# A minibinder against a sigma-70 region 4 domain

The starting design is a 94-residue minibinder that rests its first two helices against an RNA polymerase sigma-70 region 4 domain-containing protein from Eubacteriales.

Target sequence: MKRSTIKKAMENLRAARTQVDSIERSIQNIHSGYAKDSVKASSPNFPYTEHTVVVEGYTEGEHQRALADLEIKREHWMHQVRIAERVLNRVEPEMQDILRRYYENGQTMEEIGEALGYTKGRISQKIKVFFSESKD

Starting design: DIDELYLIILIQLLKIYKKKAKKYKKNKKDDDDADEILNDYIGFIETLQKGREKGQDPKDVVKKRQEKAKDDPAFQKMFQEISKESPLFKKLAQ

The predicted pose of the binder on its target:
Amino acid sequence: MKRSTIKKAMENLRAARTQVDSIERSIQNIHSGYAKDSVKASSPNFPYTEHTVVVEGYTEGEHQRALADLEIKREHWMHQVRIAERVLNRVEPEMQDILRRYYENGQTMEEIGEALGYTKGRISQKIKVFFSESKD
Amino acid sequence: DIDELYLIILIQLLKIYKKKAKKYKKNKKDDDDADEILNDYIGFIETLQKGREKGQDPKDVVKKRQEKAKDDPAFQKMFQEISKESPLFKKLAQ
């Protein structure tokens, strides 16, 4: 596995999880027929109960197209998540905690340092050394 | 319709990818080799999706990628596996 792929997957981990969750919700709304009775103009920021109203109004081709587009996007982000999780599961517990706090949970290095008893600079150094050592 | 052809192929490729990923997890082939094989599948799916977004002929997209990877045994094996599972893809690649 390429080192640049690992670093990119870790950097994208939180965004990838958010995208997977959003996409899975959109797929679920298409399947549920949950928005059948909704006839309003759609808003992209809603949970898409109204957007999935057309699930029962979709032609089969339109339904398949919507699902395929979402499934392709989901697998792209899921692949990034799988790479990051594999890396995380192979590292020692302290480093895993730091990486999850920083890349998955969006904590600042300062917040991580306060929680774990390190300075912000020490946390930064540990992360930099980690990616340097994975370069083999 | 070119777009419909892309969608049918992409759905079939996704199905093949998911089956392979499940098999690797079950057999504990969850190592760097398994990741590279799955990454090749995702990369090929994305190549086709980009061609679809650009309105390119799927035959041309497949042939270009196949020629680019002619000296890549892993890609050729993946290509053969896809052709075996998808008669439509096999026809497209001719």
């Amino acid at each position: 596995m390429k080192r640049s792929t690992i670093k990119k997957a870790m950097e994208n981990l939180r965004a990838a999880r958010t995208q997977v969750d959003s996409i899975e919700r959109s797929i679920q709304n298409i399947h549920s027929g949950y928005a059948k009775d909704s006839v309003k103009a759609s808003s992209p920021n809603f949970p898409y109960t109204e957007h999935t109203v057309v699930v029962e109004g979709y032609t089969e081709g339109e339904h398949q197209r919507a699902l395929a587009d979402l499934e392709i996007k989901r697998e792209h982000w899921m692949h990034q998540v799988r790479i990051a999780e594999r890396v995380l599961n192979r590292v020692e517990p302290e480093m895993q905690d730091i990486l999850r706090r920083y890349y998955e949970n969006g904590q600042t290095m300062e917040e991580i340092g306060e929680a774990l008893g390190y300075t912000k600079g020490r946390i930064s150094q540990k992360i930099k050394v980690f990616f340097s050592e994975s370069k083999d | 319709d070119i777009d419909e052809l892309y969608l049918i192929i992409l759905i079939q490729l996704l199905k093949i990818y998911k089956k392979k990923a499940k098999k690797y997890k079950k057999n504990k082939k969850d190592d760097d080799d398994a990741d590279e094989i799955l990454n090749d599948y995702i990369g090929f799916i994305e190549t086709l999706q980009k061609g679809r977004e650009k309105g390119q002929d799927p035959k041309d997209v497949v042939k270009k990628r196949q020629e680019k990877a002619k000296d890549d045994p892993a890609f050729q094996k993946m290509f053969q596996e896809i052709s075996k599972e998808s008669p439509l893809f096999k026809k497209l690649a001719q």

All structures and outcomes here are model predictions, so experiments might show something different.

Binder helix 1 lays Leu7, Leu10, Ile11 and Leu14 along the target helix from Arg65 to Glu75. On binder helix 2, Ile42 and Glu46 meet target His79 and His76, respectively, while Asp32 and Asp35 form salt bridges with target Arg90 and Arg86. Every replacement is made in the binder and compared with the running best, initially the starting design.

## Along the target's helix

Trial 1. Is complex formation favoured or disfavoured by K18R with F89L?

Prediction: Neither, so the starting design stays. Binder Arg18 keeps lysine's salt bridge to target Glu71 and its proximity to the like-charged Arg74. Binder position 89 makes no steady target contact with either side chain.

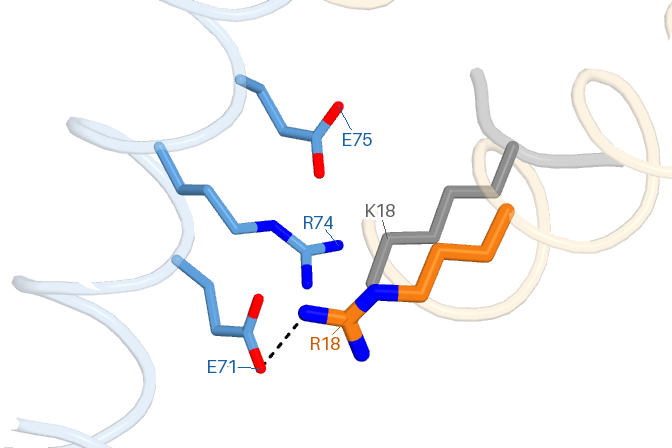
K18R beside target Glu71, Arg74 and Glu75, with the old side chain gray, the new one orange and target residues blue. Dashes in these pictures mark polar contacts in a single prediction; some don't hold up in repeat predictions, and the text doesn't count them.

Trial 2. Is I11T with I42L likely to make the binder stickier?

Prediction: No, likely unchanged, and neither is kept. Binder Thr11 loses isoleucine's packing on target Ala68, while Leu42 adds target His76 to its contacts with Glu75 and His79. The loss and gain may offset each other.

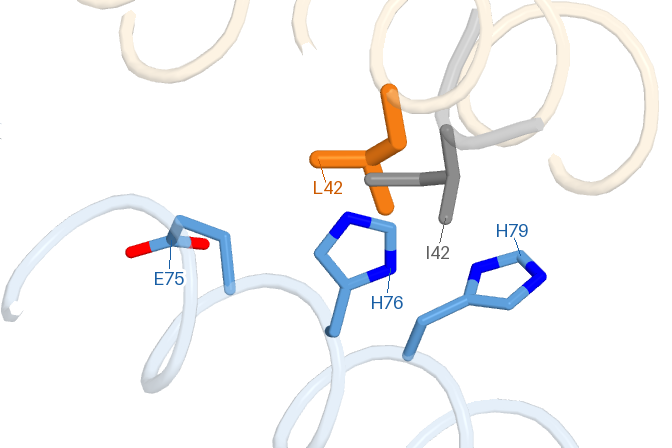
I42L with target Glu75, His76 and His79.

Trial 3. Is the effect of K25R on affinity positive, negative or null?

Prediction: Null, so it is set aside. Binder Lys25 has no steady target contact, and arginine merely brings a like charge near target Arg82.

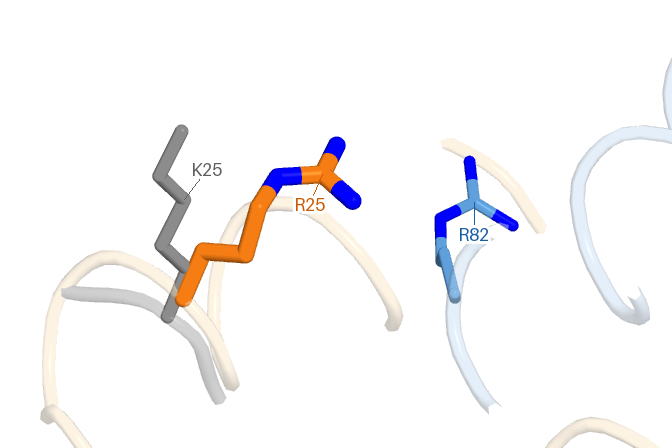
K25R with target Arg82.

Trial 4. If the running best acquires L10K and K18F, which way would binding move?

Prediction: Downward, most likely, and the pair is dropped. The variant cannot be placed reliably on the target. Putting a charge where binder Leu10 touches target Ile72 could be costly, as could losing the salt bridge from binder Lys18 to target Glu71.

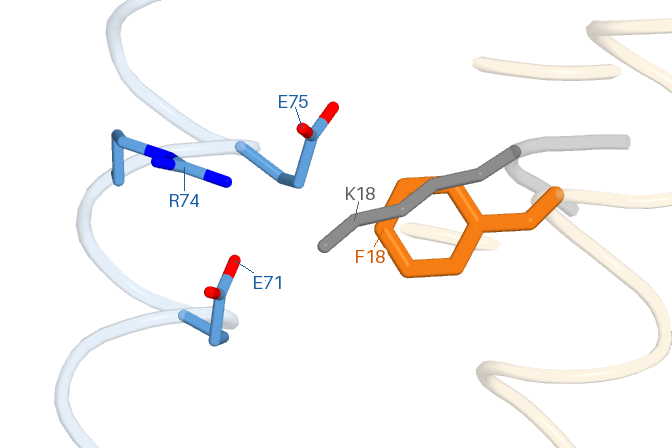
K18F with target Glu71, Arg74 and Glu75.

Trial 5. Is N39K with I42M favourable or unfavourable for binding?

Prediction: Neither, and the running best stands. Binder position 39 only grazes target His79 before and after. Met42, like leucine earlier, covers target Glu75, His76 and His79, suggesting that this site tolerates several aliphatic shapes.

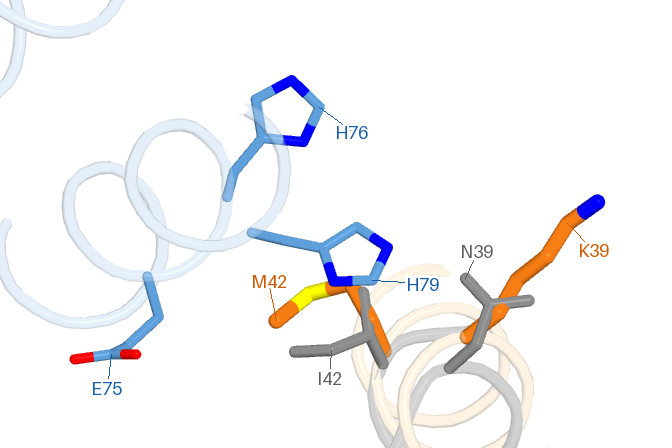
I42M and N39K with target Glu75, His76 and His79.

Trial 6. True or false: would L14R with R52K favour binding?

Prediction: False; binding would weaken, and the pair is discarded. No dependable bound arrangement emerges. Binder Leu14 normally packs against target Glu71, Ile72 and Glu75, and Arg52 pairs with target Asp69. Either a charge in that packing or a shorter reach to Asp69 might be responsible.

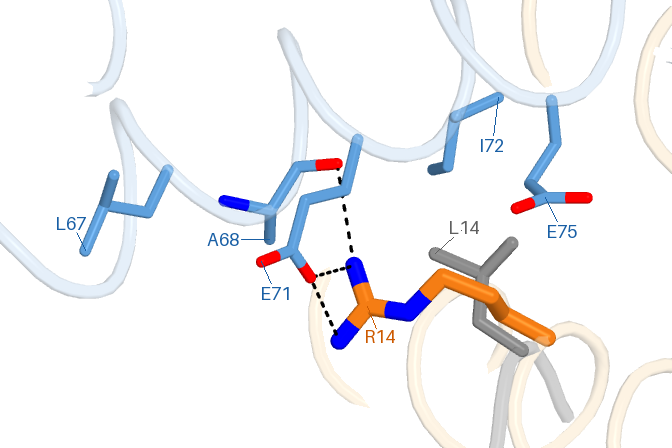
L14R with target Leu67, Ala68, Glu71, Ile72 and Glu75.

## Around target Ile72

Trial 7. Is complex formation favoured or disfavoured by K18R with Q49M?

Prediction: Strongly favoured, and this becomes the running best. Binder Gln49 only brushes target Asp69 and Ile72, whereas the nonpolar Met49 packs on Ile72 and Lys73. Binder Arg18 now forms salt bridges with target Glu71 and Glu75, and binder Glu36 gains contacts with target Lys2 and Thr5. The neutral first trial, which included K18R, points toward methionine, but Q49M is never tested alone.

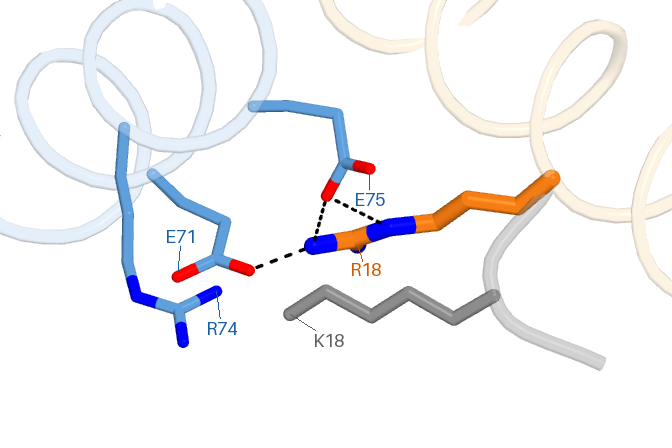
K18R with target Glu71, Arg74 and Glu75.

Trial 8. Is I45M likely to make the binder stickier?

Prediction: No, likely less sticky, so isoleucine stays. Binder Ile45 lightly touches target Ile72; methionine makes no steady contact, and binder Met49 loses its packing on target Lys73. The branched side chain may help support its neighbours.

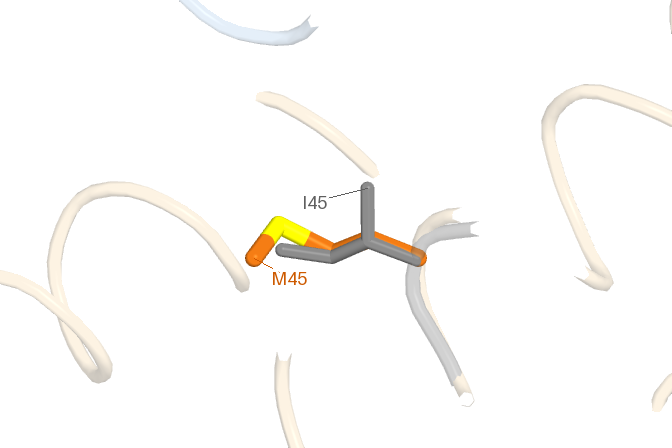
I45M, with the old binder laid onto the new pose and no target residue near enough to draw.

## The histidines and the charged edges

Trial 9. Is the effect of E4S with N39Q on affinity positive, negative or null?

Prediction: Strongly negative, and neither is kept. Binder Ser4 trades a salt bridge with target Arg65 for a hydrogen bond. Binder Gln39 retains asparagine's hydrogen bond to target His79 but loses its packing on Thr5. Binder Leu14 also loses target Ile72, suggesting a wider disturbance.

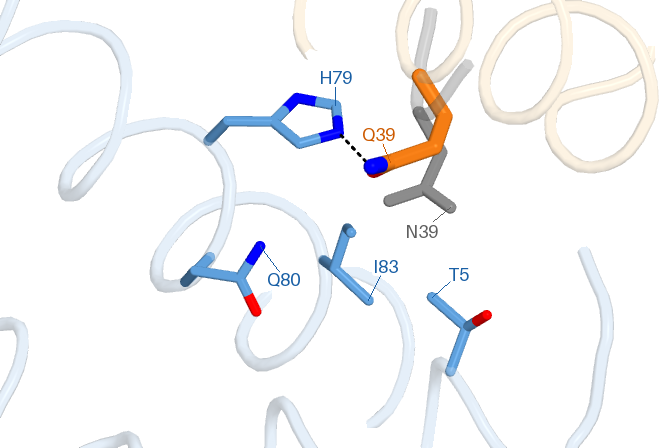
N39Q with target Thr5, His79, Gln80 and Ile83.

Trial 10. If the running best acquires E36D and I42H, which way would binding move?

Prediction: Sharply downward, so the pair is dropped. Binder Glu36 hydrogen-bonds to target Thr5 and the Lys2 backbone, but the shorter aspartate only grazes Met1. Binder His42 still packs on target His76 and His79. Lost reach is a plausible cause, though histidine's polarity could also matter.

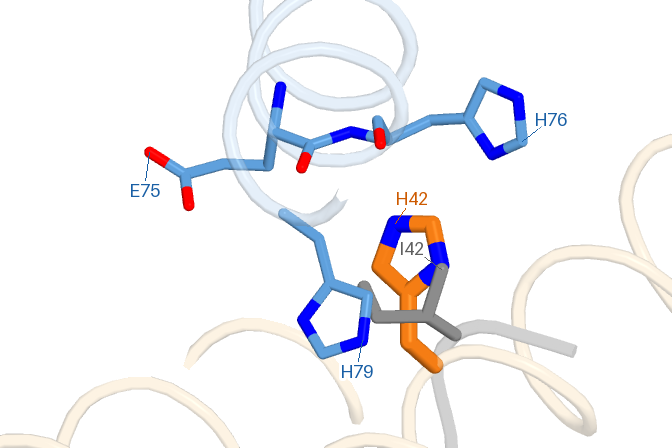
I42H with target Glu75, His76 and His79.

Trial 11. Is L38T with E46N favourable or unfavourable for binding?

Prediction: Very unfavourable, and the running best stands. The variant's position on the target is uncertain. In the running best, binder Leu38 brushes target His79, while Glu46 packs on target His76 and pairs with Lys8. Smaller polar side chains may cover this surface poorly, and both tend to suit helices less well.

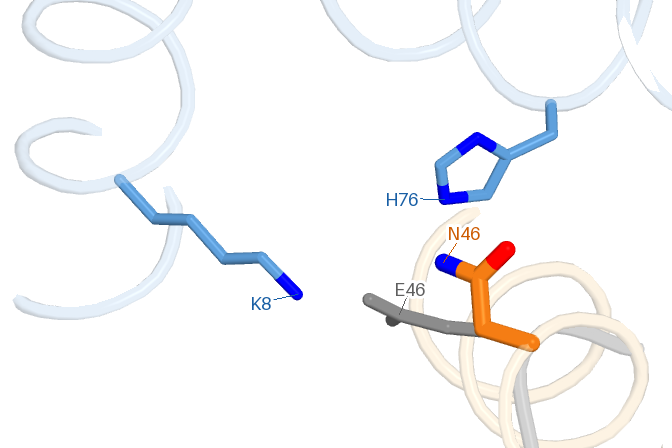
E46N with target Lys8 and His76, the variant laid onto the earlier design's pose.

Trial 12. True or false: would D35E with R52K favour binding?

Prediction: False; binding would weaken greatly, and both are discarded. Binder Glu35 keeps the salt bridge to target Arg86 but packs on Met1 in place of Ile83. Binder Lys52 loses arginine's salt bridge to target Asp69. Preserving charge apparently does not preserve fit.

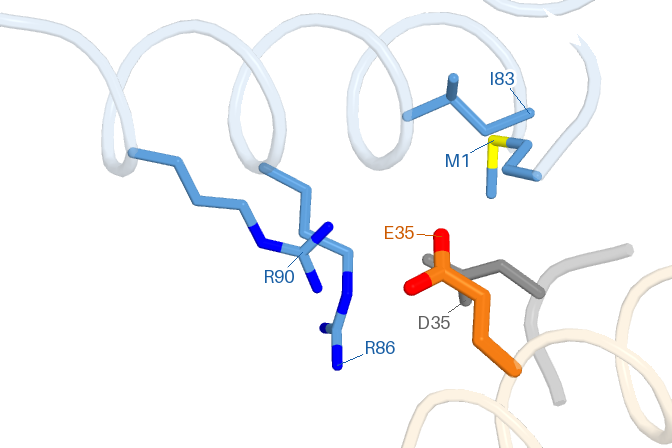
D35E with target Met1, Ile83, Arg86 and Arg90.

Trial 13. Is complex formation favoured or disfavoured by K25R with E46L?

Prediction: Favoured, and both join the running best. Binder Leu46 gives up the salt bridge to target Lys8 but still packs on His76, whose ring may suit a nonpolar partner. Binder Arg25 again approaches target Arg82. K25R alone was neutral on the starting design, which suggests, without proving, that leucine supplies the gain.

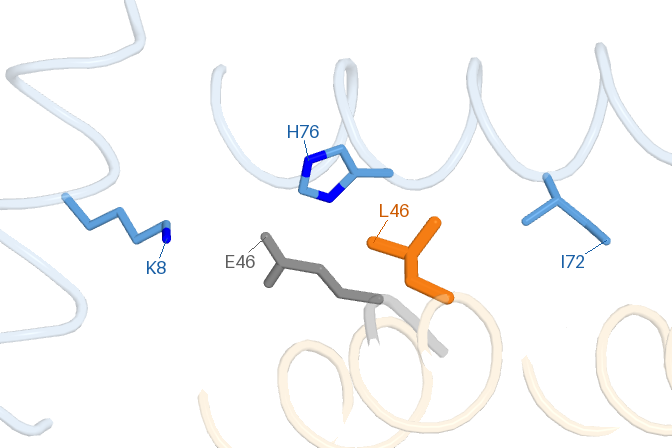
E46L with target Lys8, Ile72 and His76.

Trial 14. Is L7N with G43N likely to make the binder stickier?

Prediction: Yes, likely stickier, and both are carried forward. Binder Asn7 packs on target Arg65 as leucine did, and Asn43 just reaches target His76, where glycine had no steady contact. These contacts explain little, though replacing glycine may steady helix 2.

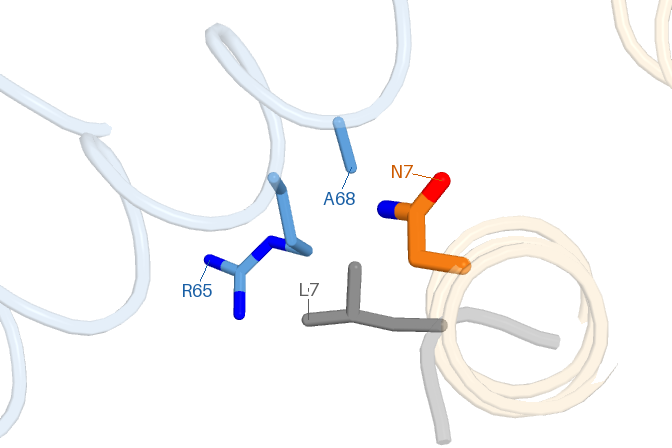
L7N with target Arg65 and Ala68.

Trial 15. Is the effect of D31Q on affinity positive, negative or null?

Prediction: Positive, giving a new running best. Binder Asp31 only skims target Arg86, while the longer, neutral glutamine hydrogen-bonds to Arg82. Binder Arg25 gains a hydrogen bond to target His79, and Asp32 takes over from Asp30 in pairing with target Arg86. This rearrangement apparently outweighs the lost salt bridge between binder Glu4 and target Arg65.

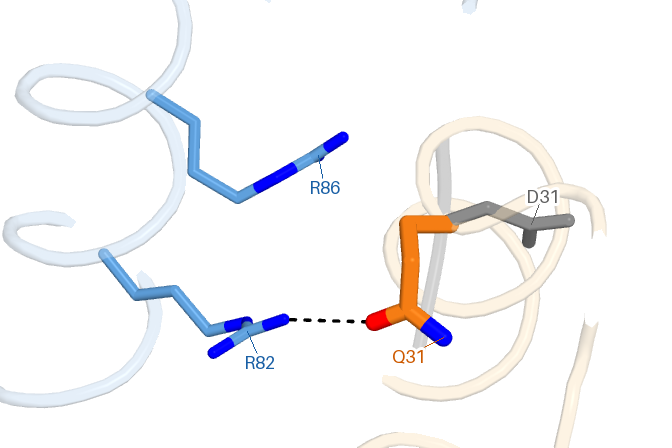
D31Q with target Arg82 and Arg86.

Trial 16. If the running best acquires R25Q and N39I, which way would binding move?

Prediction: Sharply downward, so neither is kept. Binder Gln25 loses arginine's hydrogen bond to target His79 and its packing on Arg82. Binder Ile39 still touches His79 but loses asparagine's contact with target Ile83 and its hydrogen bond to Gln80. Either set of losses could contribute.

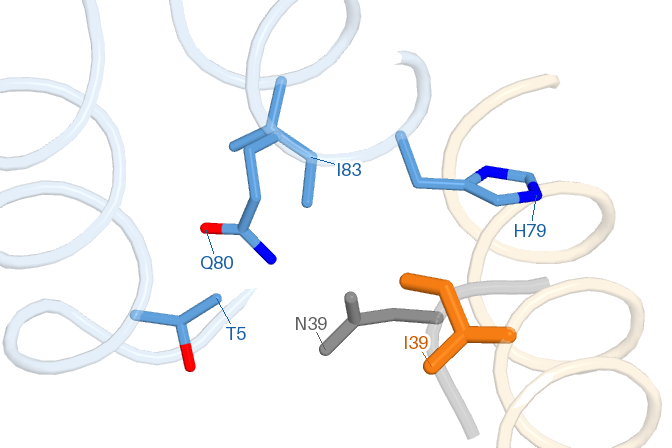
N39I with target Thr5, His79, Gln80 and Ile83.

## The whole interface

The overall best comes from trial 15 and carries L7N, K18R, K25R, D31Q, G43N, E46L and Q49M. Its interface is modelled with confidence, and it is predicted to bind far better than the starting design.

Final design: DIDELYNIILIQLLKIYRKKAKKYRKNKKDQDDADEILNDYINFILTLMKGREKGQDPKDVVKKRQEKAKDDPAFQKMFQEISKESPLFKKLAQ

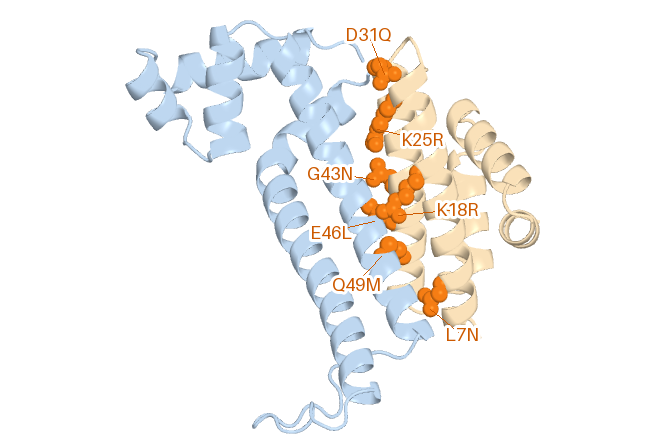
The final complex, with the target pale blue, the binder pale orange and side chains that differ from the start as orange spheres.

## What the target wants

The predictions favour a nonpolar centre. Binder Leu10, Leu14, Ile45 and Met49 gather around target Ile72, while Ile42 and Leu46 cover target His76. Position 42 appears to accept leucine or methionine too, whereas position 45 prefers isoleucine to methionine.

Around that centre, they favour polar side chains of the right reach. Binder Arg18 pairs with target Glu71 and Glu75, and Arg52 with target Asp69. Binder Asp32 and Asp35 engage the patch of target Arg82, Arg86 and Arg90. Hydrogen bonds join binder Gln31 to target Arg82, Arg25 to target His79, Asn39 to target Gln80, and Glu36 to the target's N-terminal end.

The modelled results argue against positive charges at binder positions 10 and 14, smaller polar residues at 38 and 46, and glutamine or isoleucine at 39. They also caution against the seemingly conservative D35E, E36D and R52K. These warnings all come from paired replacements, so each individual penalty remains uncertain.